Substitutions in a minibinder against dTTP/UTP pyrophosphatase

The target is dTTP/UTP pyrophosphatase from Parabacteroides distasonis.

Target sequence: MLENLKKYKIVLASNSPRRRNLLSGLDIDFEVRVISDIDESYPDSIDSMEIPLYIARSKAEAYKPTMADDELLITADTIVWTFDGVMGKPANREEAYAMLHALSDHVHQVITGVCIMTKDKNVGFSVESAVCFAKLGDEEINYYLDKYKPYDKAGGYGIQEWIGYIGVEAINGSFYNVMGLPVQKLYQELKHF

Starting binder sequence: SKKEELEARGEELAEDGTDEMLEEVIRRAREDLPKREGDRILYQAAARIFKRRKNPDIVIRIARYLAENSGSKFYRRMFKFFKRMIKAMQ

Predicted complex (target, then binder):
Amino acid sequence: MLENLKKYKIVLASNSPRRRNLLSGLDIDFEVRVISDIDESYPDSIDSMEIPLYIARSKAEAYKPTMADDELLITADTIVWTFDGVMGKPANREEAYAMLHALSDHVHQVITGVCIMTKDKNVGFSVESAVCFAKLGDEEINYYLDKYKPYDKAGGYGIQEWIGYIGVEAINGSFYNVMGLPVQKLYQELKHF
Amino acid sequence: SKKEELEARGEELAEDGTDEMLEEVIRRAREDLPKREGDRILYQAAARIFKRRKNPDIVIRIARYLAENSGSKFYRRMFKFFKRMIKAMQ
Repeated sequence: MLENLKKYKIVLASNSPRRRNLLSGLDIDFEVRVISDIDESYPDSIDSMEIPLYIARSKAEAYKPTMADDELLITADTIVWTFDGVMGKPANREEAYAMLHALSDHVHQVITGVCIMTKDKNVGFSVESAVCFAKLGDEEINYYLDKYKPYDKAGGYGIQEWIGYIGVEAINGSFYNVMGLPVQKLYQELKHF
Repeated sequence: SKKEELEARGEELAEDGTDEMLEEVIRRAREDLPKREGDRILYQAAARIFKRRKNPDIVIRIARYLAENSGSKFYRRMFKFFKRMIKAMQ
């Protein structure tokens, strides 16, 4: 499959084990490349929906000097979007608790931006999924935080973890997008690249 | 507090909501609380009614109000989401 890409060495520019595992599910060979000091800032004026793609493109530009002529680079960025705005990674346990409490018994959006880049071509897209949480009790929130320590995740949670098992009532959109890489849309874009 | 009273009235909409109750809840959210807080409570009520699979008309009316009156792209996206999901359940 993806015969049009056999001329490329595919590179996943991400430190995320989840994205590595998701991309591997497309049955393609790729290498993981990680560089330091990437500027992930974005303009205050940017629409919240556009933030993940903007950051994914900024990451791609930062990797561009490392690319050989026969490489195809994939970058991604994921946010949680609520009525209170964008939720980033919690700085500490108190902030993580506040995030989970705010997500409890509500519907929020997860948006992932993806950039596919070669020396000659640049394609970007975003995918959104809505996630419906059950009411989460204080004991459940505290148990999750103490055991899983989800401080490296936007919104303070990973859907694939225990909290997804007990707390997610419904998803509209790709489950894989909520995990951090919309592999179905990515496959379609790679197919037509 | 006014916030707690409005939250309780939102829960009543989920069980026995009428047009008159809905208009009163929207009016109080607009008049009794800071705009951002009132909009949040209305959204929370709509989401909970939706999750209980009751009164889809009330969900749509609250979501429409928020989309048209909040200035928030989030509420506009959620209005589209609720419309899509409720249509799919019919």

All structures and outcomes here are computed predictions, and none has been confirmed by experiment.

Step 1 makes Met78→Arg in the starting binder, which is the first template, the design to beat. Met78, in helix 5, rests against the target's Val107 and Gln109. The variant comes out behind in the prediction and has no reliable placement on the target. A charged group probably suits the greasy surface of Val107 less well than methionine does.

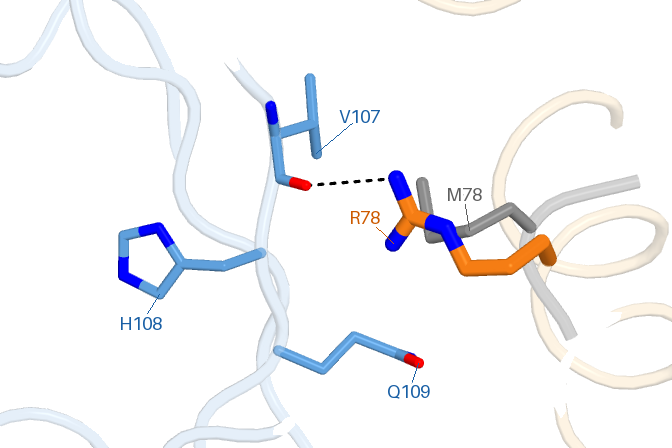
Met78→Arg near target Val107, His108 and Gln109, with the old side chain gray, the new one orange and target residues blue. In every panel, a dashed line is a polar contact in that particular model; the discussion ignores those that don't recur across predictions.

Step 2 pairs Arg48→Lys in helix 3 with Met85→Phe in helix 5. Arg48 forms a salt bridge with the target's Asp105, and Met85 lies against its Asn172. The prediction puts the pair behind the template, with the binding arrangement uncertain. Lysine keeps the charge but has less reach, while phenylalanine is bulkier and stiffer than methionine, so either could be responsible.

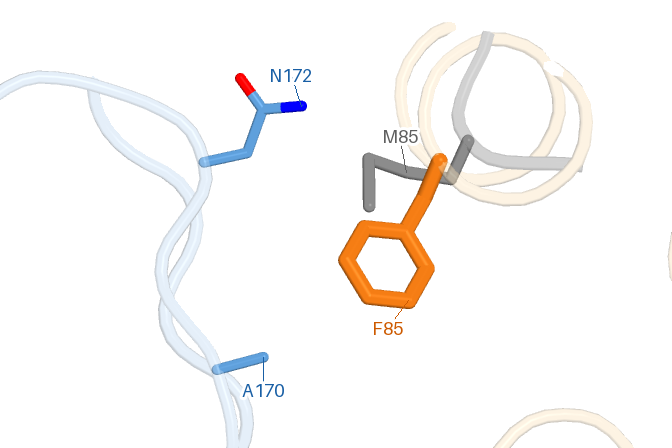
Met85→Phe beside target Ala170 and Asn172.

Step 3 tries Arg84→Tyr in helix 5, where the arginine hydrogen-bonds to the target's Asn172. This design also comes out behind. Its position is too uncertain to read contacts from, though a rigid ring may be less able to adjust to this polar spot.

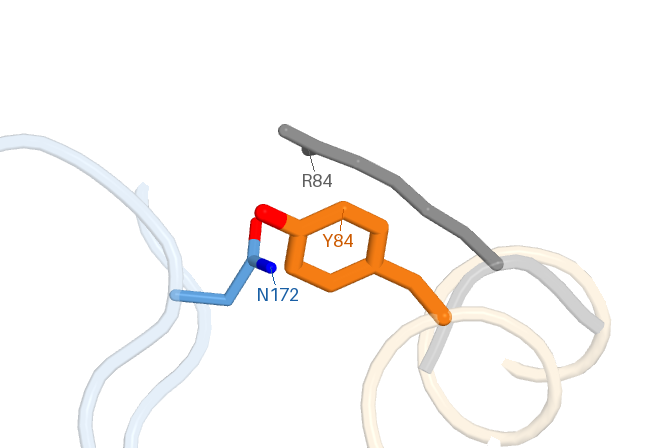
Arg84→Tyr beside target Asn172.

Step 4 combines Phe81→Trp and Met85→Thr. The binder's Phe81 covers the target's Val107, Ala130 and Asn172, and Met85 shares Asn172. The result is far ahead in the prediction and becomes the template. Tryptophan meets the same residues, while threonine only grazes Asn172. The larger ring plausibly fills the patch better and the smaller neighbor may give it room, but their contributions cannot be separated.

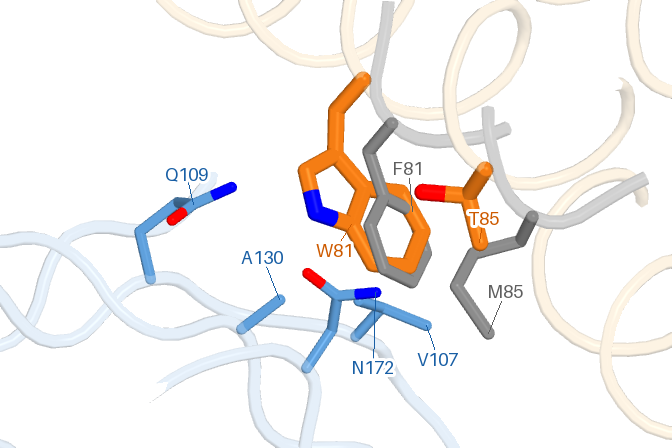
Phe81→Trp and Met85→Thr with target Val107, Gln109, Ala130 and Asn172.

Step 5 makes Gln44→Gly in helix 3 and Phe74→Met in helix 5. Gln44 leans on the target's His106, and Phe74 sits against its Trp81, Thr82 and Phe83. The variant falls far behind, with no dependable docking predicted. Glycine removes a side chain and tends to loosen helices, and methionine gives up a flat ring among aromatic partners. Either loss could matter.

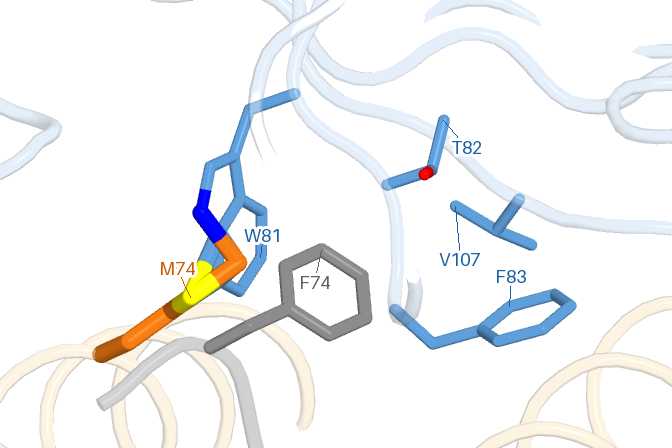
Phe74→Met with target Trp81, Thr82, Phe83 and Val107.

Step 6 tests Met78→Leu with Arg84→Phe. Met78 still contacts the target's Val107 and Gln109, while Arg84 now merely brushes its Glu128. In the prediction, the two leave the design far behind, and its placement is unresolved. Branched leucine may fit poorly where slender methionine lies, or position 84 may again be ill suited to a ring.

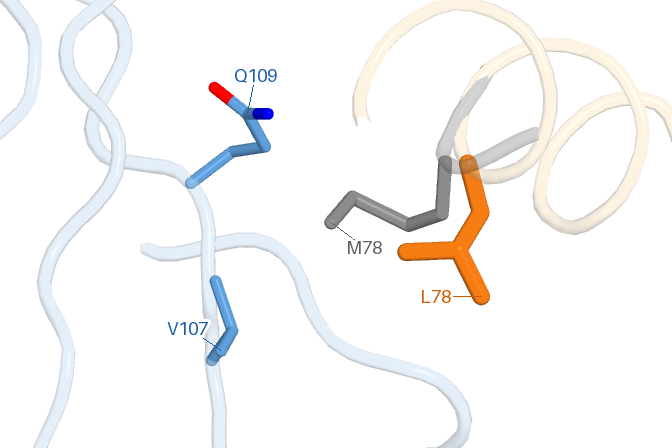
Met78→Leu with target Val107 and Gln109, the variant overlaid on the earlier design's pose.

Step 7 makes Gln44→Arg, replacing the glutamine that rests on the target's His106. It comes out ahead and is carried into the template. Arginine keeps that contact and hydrogen-bonds to the target backbone at His101, Ala102 and Ser104, while the binder's Tyr43 also settles against His106. The likely advantage is a long side chain whose tip can donate hydrogen bonds to several carbonyl oxygens near the end of a target helix.

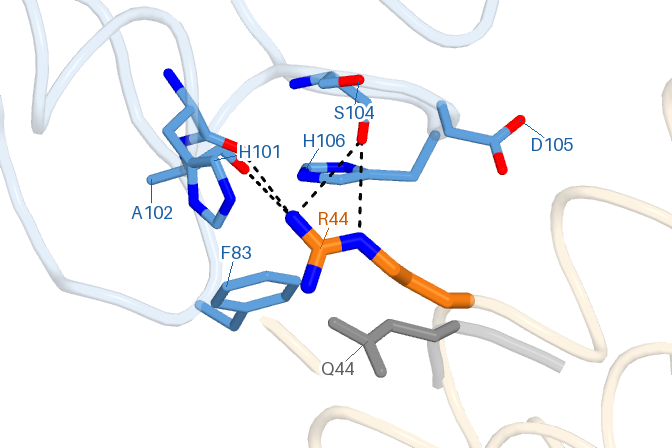
Gln44→Arg with target Phe83, His101, Ala102, Ser104, Asp105 and His106.

Step 8 joins Arg48→Gln and Phe50→Glu in helix 3. Arg48 pairs with the target's Asp105, and Phe50 lies just within reach of its Val107 and Cys132. The prediction leaves this variant far behind and cannot place it with confidence. Glutamine cannot form the salt bridge, and glutamate brings a charge near nonpolar residues, so both are plausible causes.

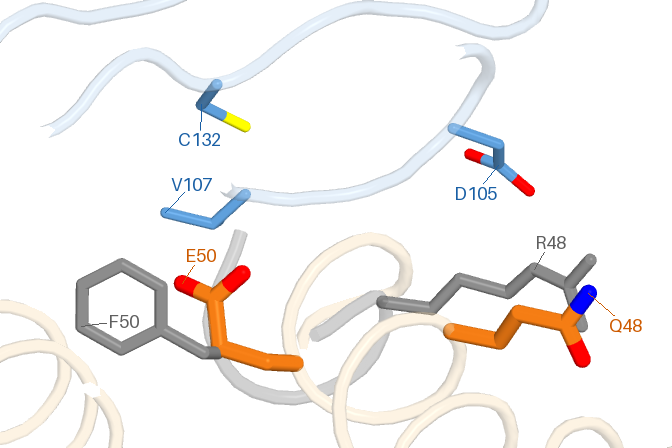
Arg48→Gln and Phe50→Glu with target Asp105, Val107 and Cys132.

Step 9 removes one hydroxyl and adds another, through Tyr43→Phe and Phe74→Tyr. Tyr43, in helix 3, touches the target's Phe83 and His106 and hydrogen-bonds to its Val107 backbone. Phe74 contacts target residues Trp81 through Phe83. The design comes out far behind. Both rings keep their packing partners, but the bond to Val107 disappears, as do the bonds from binder Arg44 to target Ala102 and Ser104. The missing hydroxyl is a reasonable suspect, although the added one may also be poorly accommodated.

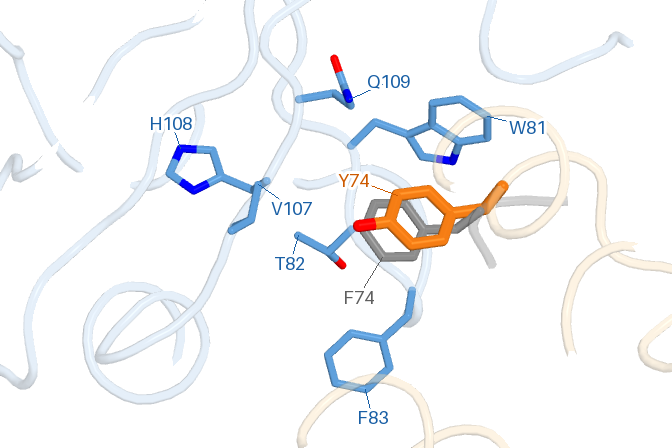
Phe74→Tyr with target Trp81, Thr82, Phe83, Val107, His108 and Gln109.

Step 10 makes Tyr43→Trp and Ala88→Lys. Tyr43 supplies the same packing and backbone bond, whereas Ala88, in helix 5, has no lasting contact with the target. This pair, too, lands far behind in the prediction. Tryptophan touches the target's Phe83, His106 and Val107 without making the hydrogen bond, and the salt bridge from binder Arg36 to target Asp84 is lost. Lys88 stays clear of the target. Both replacements of Tyr43 forfeit the same bond, which suggests that it matters, though neither is tested alone.

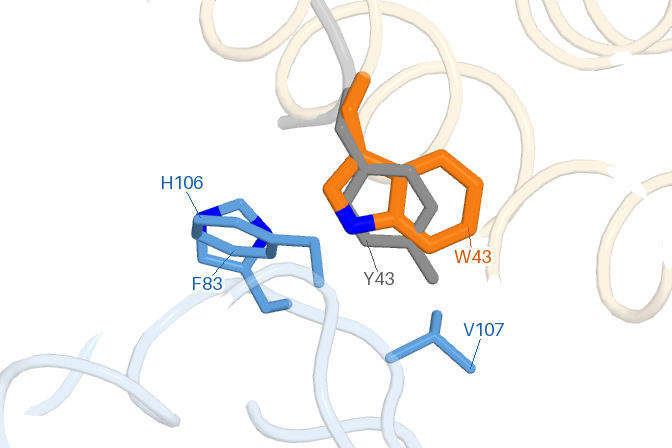
Tyr43→Trp with target Phe83, His106 and Val107.

Step 11 brings Ala47→Ser and Lys51→Met into helix 3. Ala47 touches the target's His106. Lys51 forms salt bridges with the target's Asp105 and Glu169 and a hydrogen bond to its Phe133 backbone. The pair comes out ahead, and both substitutions enter the template. Serine adds packing and a backbone hydrogen bond at Val107, and methionine lies along Asp105, Cys132, Phe133 and Glu169. The binder's Phe82 also reaches Val107, and its Arg44 shifts from His106 to Asp105. Exposed salt bridges compete with water, so the new packing and hydrogen bond may together outweigh them.

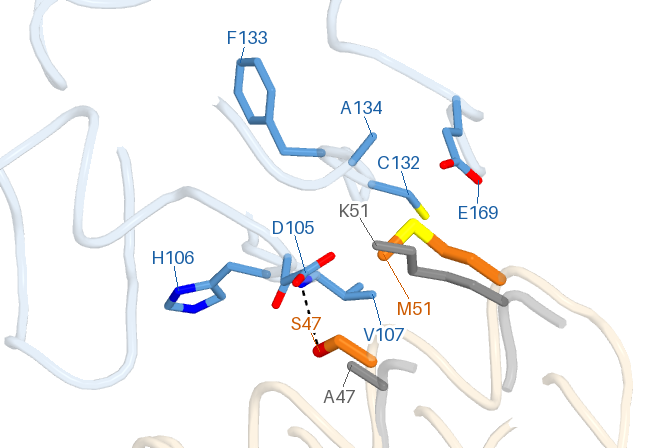
Lys51→Met and Ala47→Ser with target Asp105, His106, Val107, Cys132, Phe133 and Glu169.

Step 12 combines Met78→Arg with Trp81→Phe in the binder. Both existing residues touch the target's Val107, with Met78 also reaching Gln109 and Trp81 reaching Ala130 and Asn172. The prediction puts the variant far behind. The binder moves on the target, and although Arg78 gains a salt bridge with Glu128, neither new residue covers Val107. Binder Tyr43 also loses its backbone bond there. Uncovering this patch probably costs more than the new charge pairing returns.

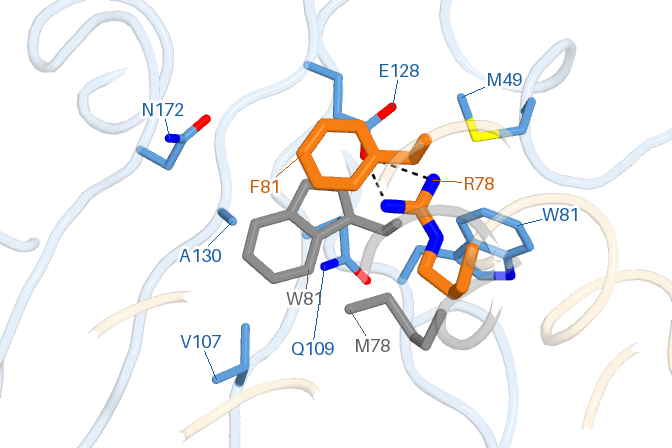
Met78→Arg and Trp81→Phe with target Met49, Trp81, Val107, Gln109, Glu128, Ala130 and Asn172.

Step 13 makes Met78→Arg alone, replacing the methionine on the target's Val107 and Gln109 while the binder keeps Trp81. It comes out far behind. Arginine again holds Gln109 and pairs with Glu128 but leaves Val107, and the binder's Phe82 loses Val107 as well. This substitution is enough for a large predicted loss, likely because it disrupts the nonpolar packing, so step 12 says little about Trp81→Phe itself.

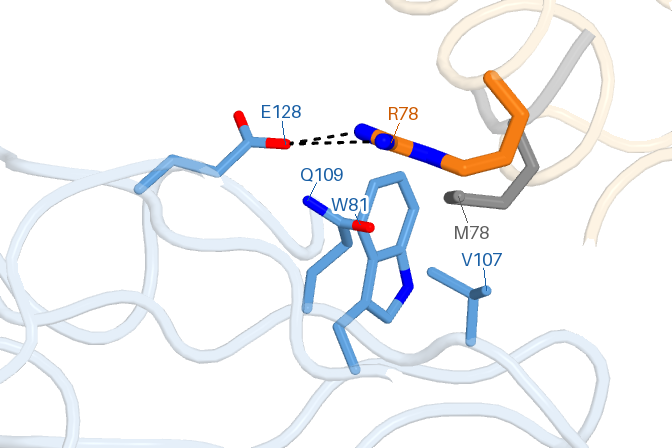
Met78→Arg with target Trp81, Val107, Gln109 and Glu128.

Step 14 tries Phe50→Tyr and Phe74→Ile. Phe50 skims the target's Val107 and Cys132, and Phe74 lies on its Trp81, Thr82 and Phe83. The design ends up far behind in the prediction. Tyr50 packs against Val107, but the binder sits differently, with Ile74 meeting Trp81 and Gln109 and leaving Thr82 and Phe83. The binder's Arg36 and Arg40 lose their salt bridges to target Asp84. Phenylalanine's shape at position 74 may help set the orientation, though every replacement there comes with a second substitution.

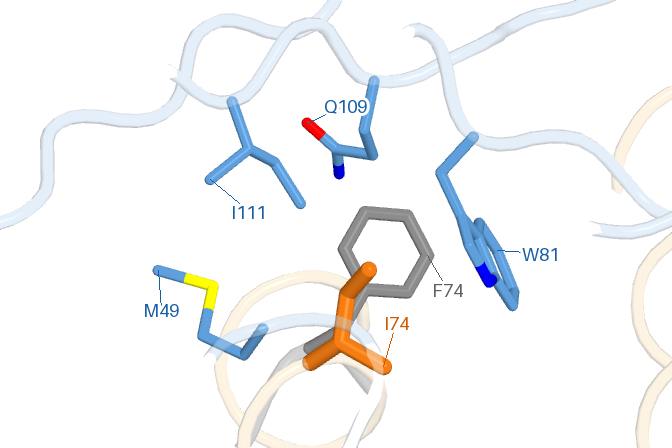
Phe74→Ile with target Met49, Trp81, Gln109 and Ile111, the old binder overlaid on the new pose.

Step 15 makes Arg36→Lys in helix 3 and Val59→Thr in helix 4. Arg36 forms a salt bridge with the target's Asp84, while Val59 has no consistent target contact. The variant comes out about level, and the template stays. Lysine hardly reaches Asp84, and threonine remains off the interface. The Arg36 bridge seems dispensable, perhaps because the binder's Arg40 pairs with the same aspartate.

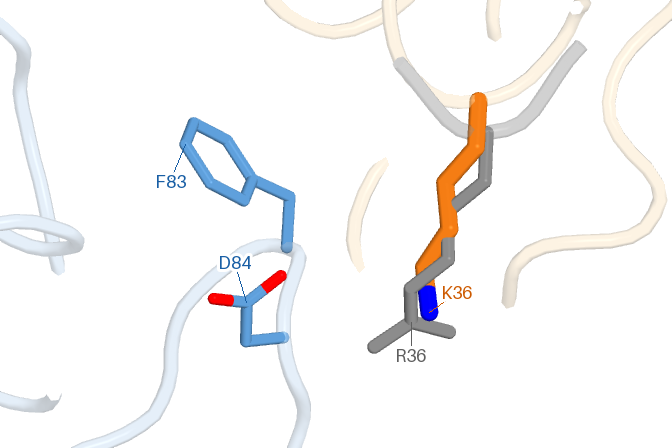
Arg36→Lys with target Phe83 and Asp84.

The best design is the template from step 11, carrying Gln44→Arg, Ala47→Ser, Lys51→Met, Phe81→Trp and Met85→Thr. It comes out far ahead of the starting binder, with a confidently predicted interface.

Final binder sequence: SKKEELEARGEELAEDGTDEMLEEVIRRAREDLPKREGDRILYRAASRIFMRRKNPDIVIRIARYLAENSGSKFYRRMFKWFKRTIKAMQ

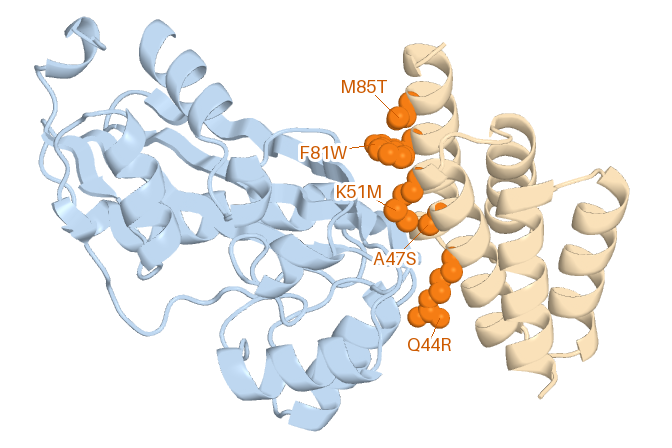
The final complex, with the target pale blue, the binder pale orange and side chains that differ from the start as orange spheres.

The predictions favor a binder that covers the target's Val107 with nonpolar side chains and hydrogen-bonds to the nearby backbone. On binder helix 5, that means methionine at 78, tryptophan at 81 together with threonine at 85, and Phe82 alongside, with Phe74 against the target's Trp81 and Phe83. On helix 3, they favor the hydroxyls of Tyr43 and Ser47 at the Val107 backbone, a long hydrogen-bond donor such as arginine at 44, and, in company with Ser47, methionine at 51. The binder's Arg40, Arg48 and Arg77 supply positive charge opposite the target's Asp84, Asp105 and Glu128, while position 36 appears more forgiving.

The clearest thing to avoid is arginine at binder position 78, even when it gains a salt bridge. Tyrosine at 84 is also disfavored on its own. Designs that replace Tyr43, Arg48, Phe50 or Phe74, or put glycine at 44, all come out behind in the prediction, but those cautions rest on paired substitutions and are less certain.